# Designing a minibinder for a dTTP/UTP pyrophosphatase

How can a small protein hold on to a surface that mixes an exposed strand edge, greasy leucines and charges of both signs? The strand needs backbone hydrogen bonds, the leucines need cover, and any charge shut away from water needs a partner. This is the problem posed by a site on the dTTP/UTP pyrophosphatase of a BD1-7 clade bacterium.

Target sequence: MLNIVLASASPRRLALLKQLGIDASVNVVDIDETPLRSEAAQDYVLRLAAEKSLAGSQQVNASDWVIGADTCICIDDSIIGKPDDYPHAQAIWQRLSGGWHQVCTAVAMTHQQRTQTLINVNHVCFDTINEEQMRAYWETGEPADKAGGYAIQGLAAAWIQEIRGSYTGIMGLPLFETRQLLIAAGYKTQL

Starting binder, 64 residues: NDIRTAIAYRIGGNIYIFFIQEGDKYSMKIVEKDEDKEPESYERDITKEEQEEEIKEVEEELSQ

Backbone model:
Amino acid sequence: MLNIVLASASPRRLALLKQLGIDASVNVVDIDETPLRSEAAQDYVLRLAAEKSLAGSQQVNASDWVIGADTCICIDDSIIGKPDDYPHAQAIWQRLSGGWHQVCTAVAMTHQQRTQTLINVNHVCFDTINEEQMRAYWETGEPADKAGGYAIQGLAAAWIQEIRGSYTGIMGLPLFETRQLLIAAGYKTQL
Amino acid sequence: NDIRTAIAYRIGGNIYIFFIQEGDKYSMKIVEKDEDKEPESYERDITKEEQEEEIKEVEEELSQ
Repeated sequence: MLNIVLASASPRRLALLKQLGIDASVNVVDIDETPLRSEAAQDYVLRLAAEKSLAGSQQVNASDWVIGADTCICIDDSIIGKPDDYPHAQAIWQRLSGGWHQVCTAVAMTHQQRTQTLINVNHVCFDTINEEQMRAYWETGEPADKAGGYAIQGLAAAWIQEIRGSYTGIMGLPLFETRQLLIAAGYKTQL
Repeated sequence: NDIRTAIAYRIGGNIYIFFIQEGDKYSMKIVEKDEDKEPESYERDITKEEQEEEIKEVEEELSQ
């Protein structure tokens, strides 16, 4: 029997695991998320997912399987972080407005000191967004604590003209890749 | 596009080793974390055979 632990505070990731039929316990970890010198966005998320999974595994039973994940948004390998305040969010959305950006999510699973990590890369196209729209969105509170200042499954969905890739990967936990890790671990998924 | 994957280990409390694969290309990245300064890293390309050998050595060290 596999005991699955999620090393993430994200309610979305926990909910996504439940869609696979997994009732994970949660053990949040705090790691240094500073990008390495010249680190590409895909390498960055792959590393952070692995580090969170590994760090979480140090705090649970040796028999436990620990899932870590990380999501970043980028334009031309420039990583777009979480907004600190409205001026920061506005600057982010001005860069996203009227164009394509990448959403990269990595998922990692650790057991007995060994971590396997997979990455999921997506593209999202935003409509042109004006300042009134940006202010209104900020006031909803939805942008807080989100990479790129938005959630695909929320109010900002109305700004998205097109996506290419994995819907669940954009939400923060790519279920295709997560299922592959679980199957490799011997977990019998419902589908 | 080739899918990027990695096998990772934590060694010595603050050192992480990543064995990265993208298609038929392999690399090894070592990251040293320090609470007081920015992390340092080293990366080099390796062959598939070198990766298998290095993984074996890392796993042997961790089992001691």

None of these binders has been made or assayed, so all structures and binding effects are computational predictions.

The binder has a four-stranded sheet and a helix. Its first strand pairs with a target strand, A6 and A8 forming backbone hydrogen bonds with the target's T117 and T115, while its sheet lies against a target helix. Each trial makes replacements in the binder, starting from the best design so far, and is compared with that design.

## The strand pairing and its flanking loops

What do the loop replacements R4Q, K33V and E38T do? R4 forms a salt bridge with the target's D43 and touches its L46. K33 bridges to the target's E51 and hydrogen-bonds to the backbone of its D32, while E38 has no lasting contact.

Predicted affinity falls sharply, and the starting design stays. Q4 still hydrogen-bonds to the target's D43, but V33 merely rests against its D32. Losing salt bridges at both positions is a likely cause, though their shares cannot be separated.

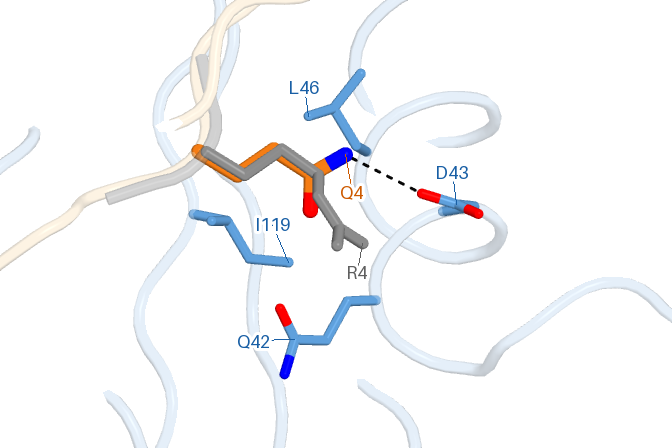
R4Q near the target's D43 and L46, with the old side chain in gray, the new one in orange and target residues in blue. Dashes in these pictures mark polar contacts in a single prediction; the discussion ignores those that don't recur across predictions.

What about R4K, A8S and Y9F? R4 again starts beside the target's D43 and L46. In the first strand, A8 pairs with the target's T115 and Y9 leans on its R114.

Predicted affinity rises, and all three replacements are carried forward. K4 keeps the salt bridge, and S8 and F9 keep their predecessors' contacts. I3 now meets the target's I119, and F18 reaches its L46. A closer nonpolar fit may explain the gain, but no single replacement can claim it.

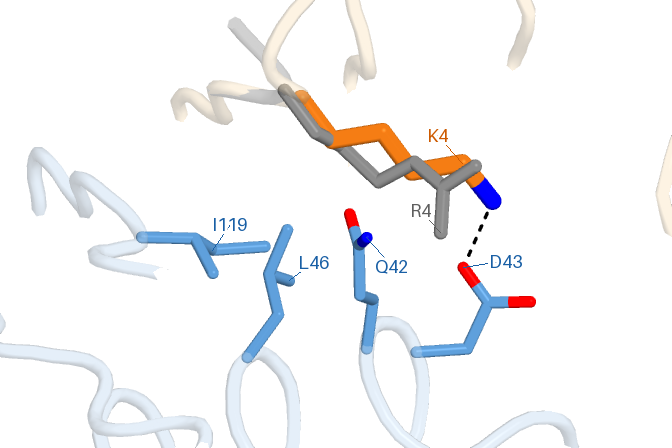
R4K beside the target's Q42, D43, L46 and I119.

How does the binder respond to K4R with A6L? K4 pairs with the target's D43, while A6 touches the target's L46 and bonds to the backbone of its T117.

This time predicted affinity falls, so neither is kept. R4 retains the salt bridge and L6 the strand pairing, but I3 and F18 lose their newly gained contacts. A leucine may be too bulky so near the paired backbones, or the return to arginine may undo part of the gain.

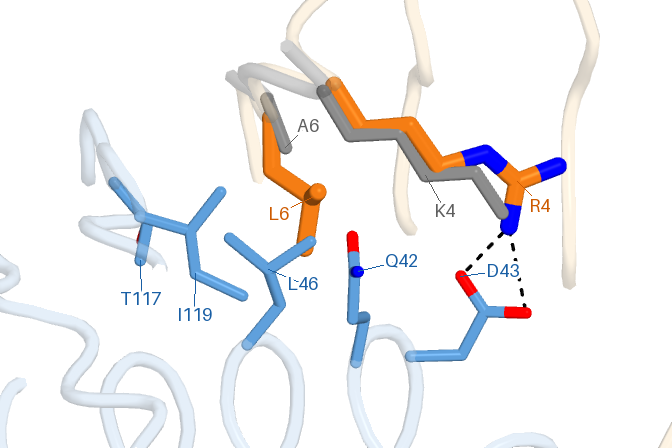
A6L and K4R with the target's D43, L46, T117 and I119.

Where do S8A, R10K and L62V lead? S8 pairs with the target's T115, R10 lies across its L54 and Q58, and L62, in the binder's helix, rests on its Q113.

The result is a fall in predicted affinity, and the set is dropped. K10 adds a hydrogen bond to the target's Q58, and V62 a backbone hydrogen bond to its Q113. Yet I3 again leaves the target's I119, and F18 its L46. Exposed hydrogen bonds compete with water and may not repay the lost packing.

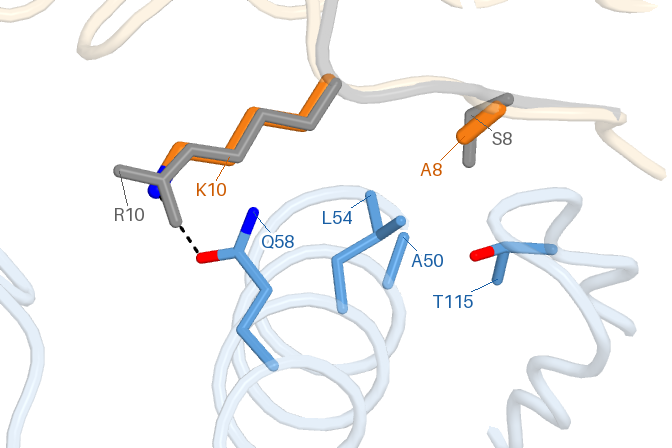
S8A and R10K near the target's A50, L54, Q58 and T115.

## The face of the sheet and the target's loop

What follows from I3P and K29L? I3 sits against the target's I119, and K29, in the third strand, forms a salt bridge with the target's E39.

Predicted affinity holds about level, and the best design so far stands. P3 only grazes the target's I119, and L29 finds no steady partner. Neither original contact appears essential.

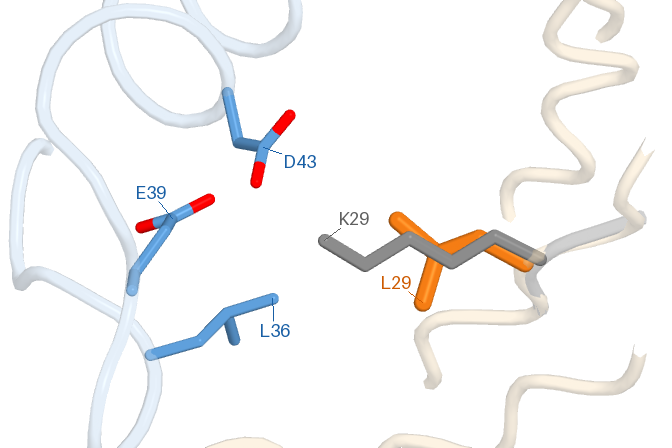
K29L near the target's L36, E39 and D43.

Do F9Y and V31I make a difference? F9 lies against the target's R114, and V31, in the third strand, against its L36 and R47.

They leave predicted affinity essentially unchanged and are not adopted. Both new side chains keep the same partners, which suggests room for an extra hydroxyl or carbon. K33 loses its hydrogen bond to the target's D32, while K4 gains a backbone hydrogen bond to its Q42.

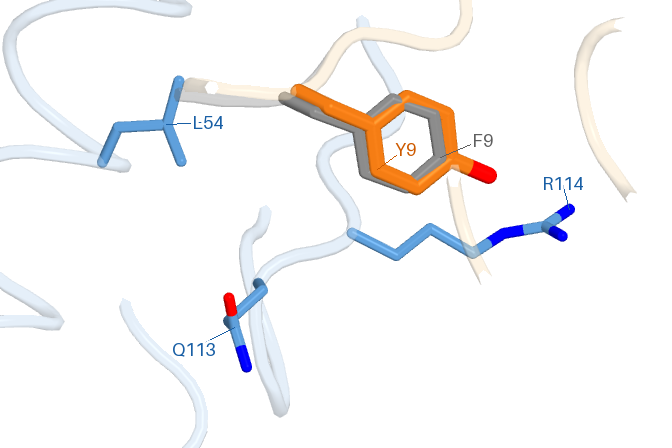
F9Y with the target's L54, Q113 and R114.

What happens with I3L, Y16L and P39K? I3 touches the target's I119, Y16 in the second strand covers its E51 and L54, and the loop residue P39 meets its L36.

Little changes in predicted affinity, so the best design so far remains. L3 shifts to the target's V121, and L16 no longer reaches its L54. K39 bridges to the target's E51 but also approaches its positive R47. Attraction, repulsion and lost packing may roughly cancel.

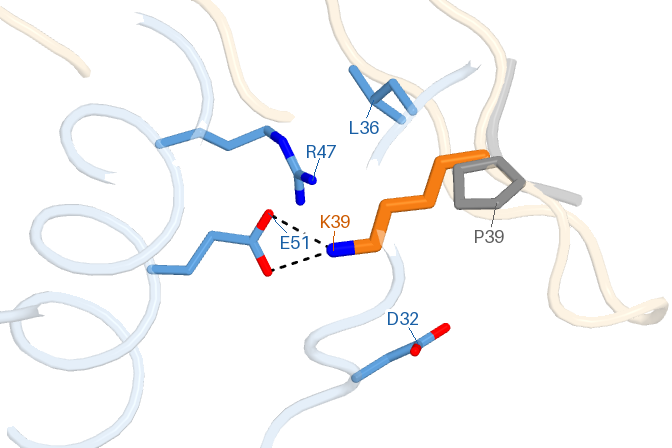
P39K among the target's D32, L36, R47 and E51.

## The edge strand and the binder's helix

How do S8N and E59Y fare? S8 bonds to the backbone of the target's T115, and E59 reaches from the binder's helix to form a salt bridge with the target's R114.

Predicted affinity falls steeply, and both are discarded. N8 keeps the strand pairing, but Y59 only brushes the target's Q112, and L62 comes away from its Q113. The lost charge pair is a plausible cause, and the larger asparagine may also crowd the paired strands.

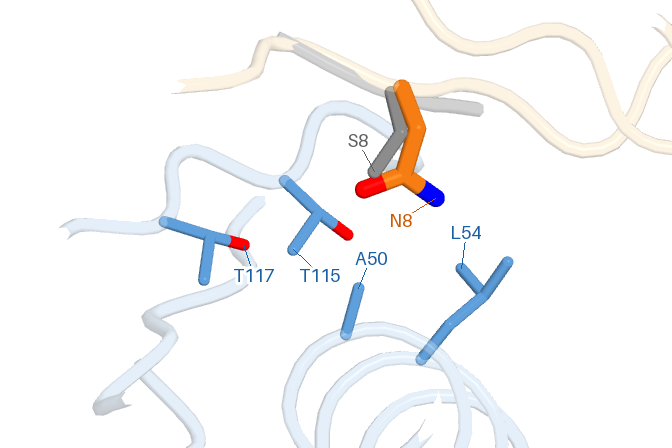
S8N beside the target's A50, L54, T115 and T117.

What is the effect of I7Q, E59Q and L62H? I7 lies along the target's R114, E59 pairs with that arginine's charge, and L62 touches the target's Q113.

There is a large fall in predicted affinity, and none is retained. Q7 hydrogen-bonds to the target's R114, but Q59 and H62 hardly reach their former partners. Arginine offers a nonpolar stem and a charged tip, and a neutral hydrogen bond probably cannot replace contacts with both.

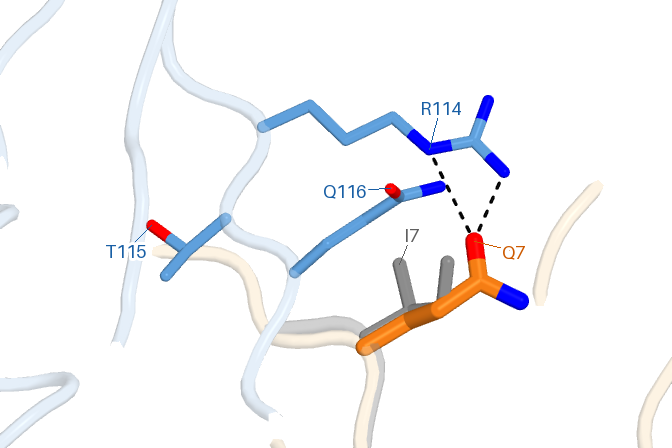
I7Q near the target's R114, T115 and Q116.

## Across the target's helix

What comes of F18H with K29L? F18, in the second strand, rests on the target's L46, R47 and A50, while K29 bridges to its E39.

Predicted affinity rises, and this becomes the best design so far. H18 stays against the target's R47 and hydrogen-bonds to its E51. L29 and S41 touch the target's L36, and I20 covers its L46. Histidine offers a flat ring with polar nitrogens, which likely suits these charged neighbors. K29L brought no gain alongside I3P, which points toward H18, although the pair may work together.

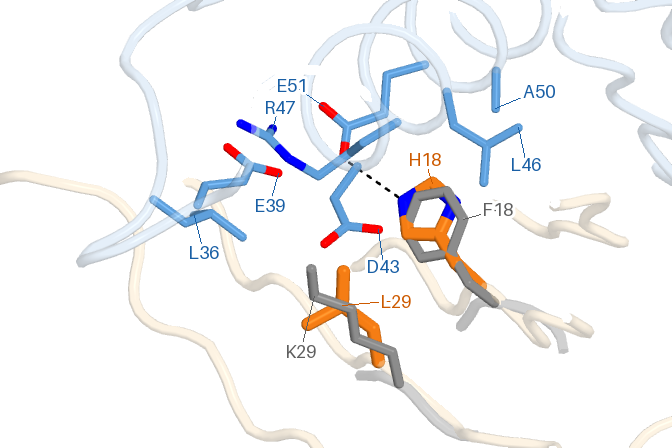
F18H and K29L with the target's L36, L46, R47, A50 and E51.

Do I3P, Y16F and E50Q shift the balance? I3 now scarcely touches the target's I119, Y16 covers its E51 and L54, and the binder's helix residue E50 has no regular contact.

Predicted affinity stays about where it was, and the replacements are set aside. F16 covers the same residues, so the tyrosine hydroxyl seems dispensable. P3 and Q50 add no real contact.

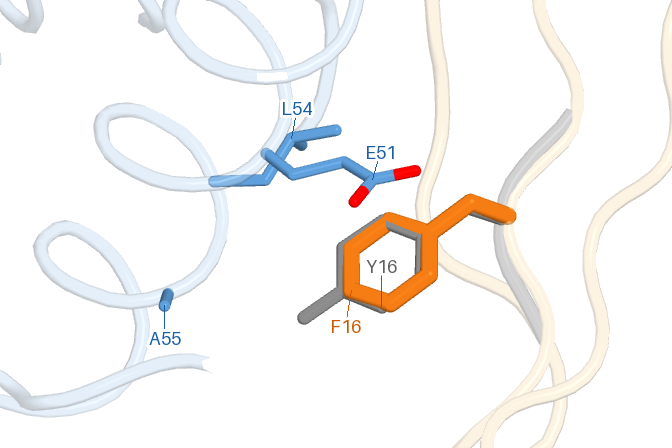
Y16F against the target's E51, L54 and A55.

And K33R with L62A? K33 binds the target's E51 and the backbone of its D32, close to its like-charged R47. L62 rests on the target's Q113.

Here predicted affinity falls, so K33 and L62 stay. R33 keeps the salt bridge and touches the target's I31, but loses the backbone hydrogen bond. A62 is almost out of reach of the target's Q113, and R10 slips off its L54. Reduced packing may be responsible, since that hydrogen bond disappeared earlier without evident cost.

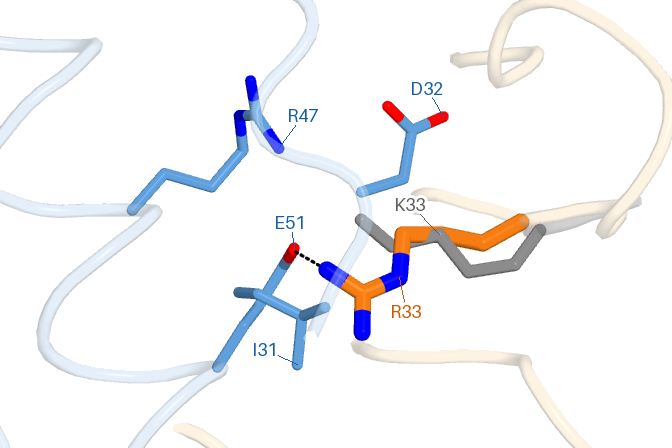
K33R near the target's I31, D32, R47 and E51.

What if Y16F comes with E22R and E32R? Y16 lies over the target's E51 and L54, while the binder's strand residues E22 and E32 have no steady partners.

Predicted affinity is much the same, and nothing is carried forward. F16 again keeps its contacts, and R32 makes none. R22 bridges to the target's D43, but I20 leaves its L46. A further charge pair may add little where K4 already serves that aspartate.

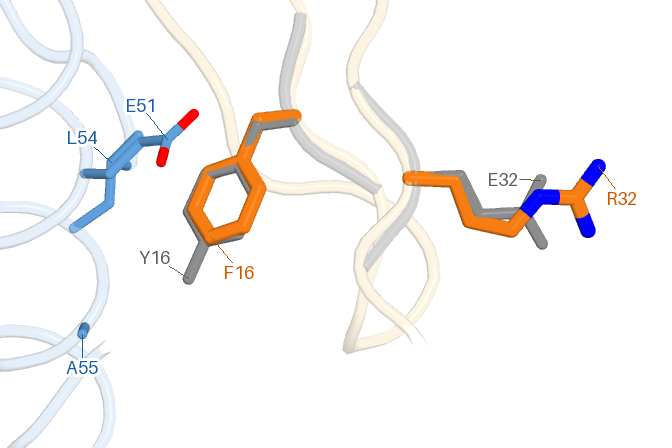
Y16F and E32R, shown with the target's E51, L54 and A55.

## The rim and the surrounding sheet

How do K4I, F9W and K33H play out? K4 and K33 form salt bridges with the target's D43 and E51, respectively, and F9 leans on its R114.

No clear change in predicted affinity follows, and the best design so far holds. I4 nestles against the target's Q42, L46 and I119, W9 extends to its Q113, and H33 hydrogen-bonds to its D32 and E51. These contacts may offset the lost salt bridges and the packing given up by R10, I20 and L62.

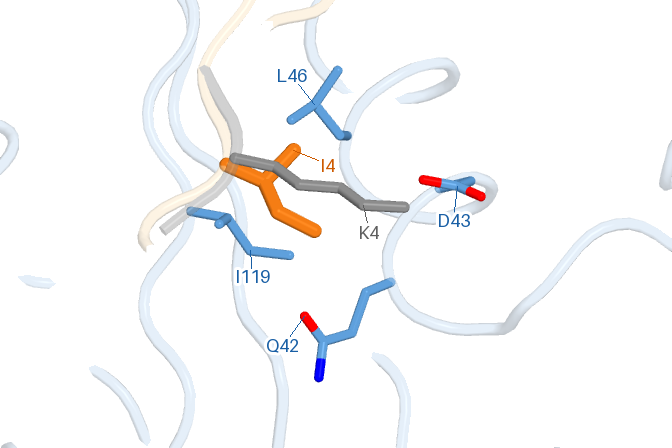
K4I among the target's Q42, D43, L46 and I119.

What do I3Q, H18L and E59I bring? I3 grazes the target's I119, H18 touches its R47 and hydrogen-bonds to its E51, and E59 pairs with its R114.

They bring a fall in predicted affinity and are not kept. Q3 settles on the target's I119, but L18 retains only the contact with its R47, and I59 barely reaches its R114. Removing the polar partners of these charged residues probably costs more than Q3 supplies.

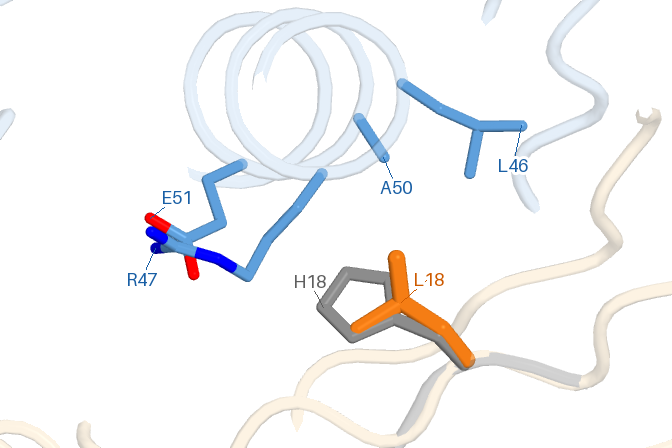
H18L beside the target's L46, R47, A50 and E51.

Do M28Q and D36G matter? Neither M28, in the binder's third strand, nor D36, in the following loop, touches the target consistently.

Predicted affinity remains about level, and both are left out. Q28 and G36 also make no steady contact, which likely explains the result.

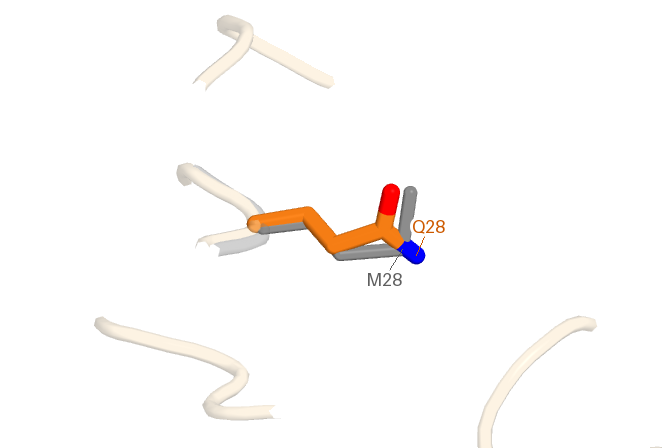
M28Q, with no target residue close enough to be drawn.

## What this target wants from a binder

The best design overall carries R4K, A8S, Y9F, F18H and K29L. Its predicted affinity is far above that of the start, and its interface is modelled with confidence.

Final binder: NDIKTAISFRIGGNIYIHFIQEGDKYSMLIVEKDEDKEPESYERDITKEEQEEEIKEVEEELSQ

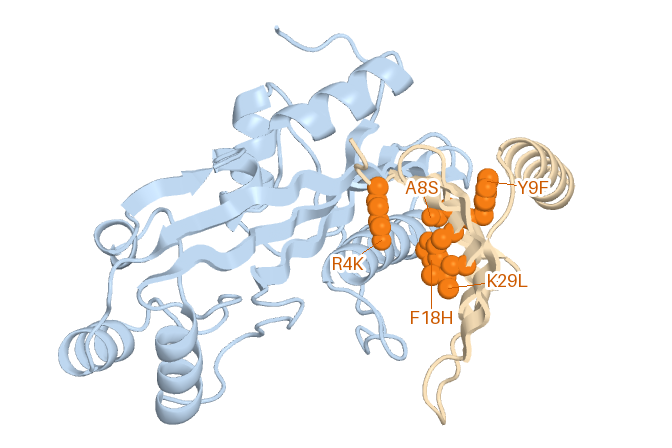
The final complex, with the target in pale blue, the binder in pale orange and side chains that differ from the start as orange spheres.

The predictions favor a strand paired with the target's T115 and T117, with small side chains at binder positions 6 and 8. Around the target's R114, they favor isoleucine at 7, an aromatic ring at 9 and glutamate at 59, with leucine at 62 beside the target's Q113. Every trial replacing E59 or L62 lowers predicted affinity, though always alongside other replacements.

Across the target's helix, the models favor R10 and a ring at 16 over its L54, and histidine at 18 with lysine or histidine at 33 for its E51. Position 4 accepts lysine for the target's D43, or isoleucine for the nonpolar patch nearby. Nonpolar side chains at binder positions 20, 29 and 31 cover the target's L46 and L36.

The predictions argue against adding bulk at the strand pairing, stripping the target's R114 or E51 of polar partners, and trading close packing for exposed hydrogen bonds.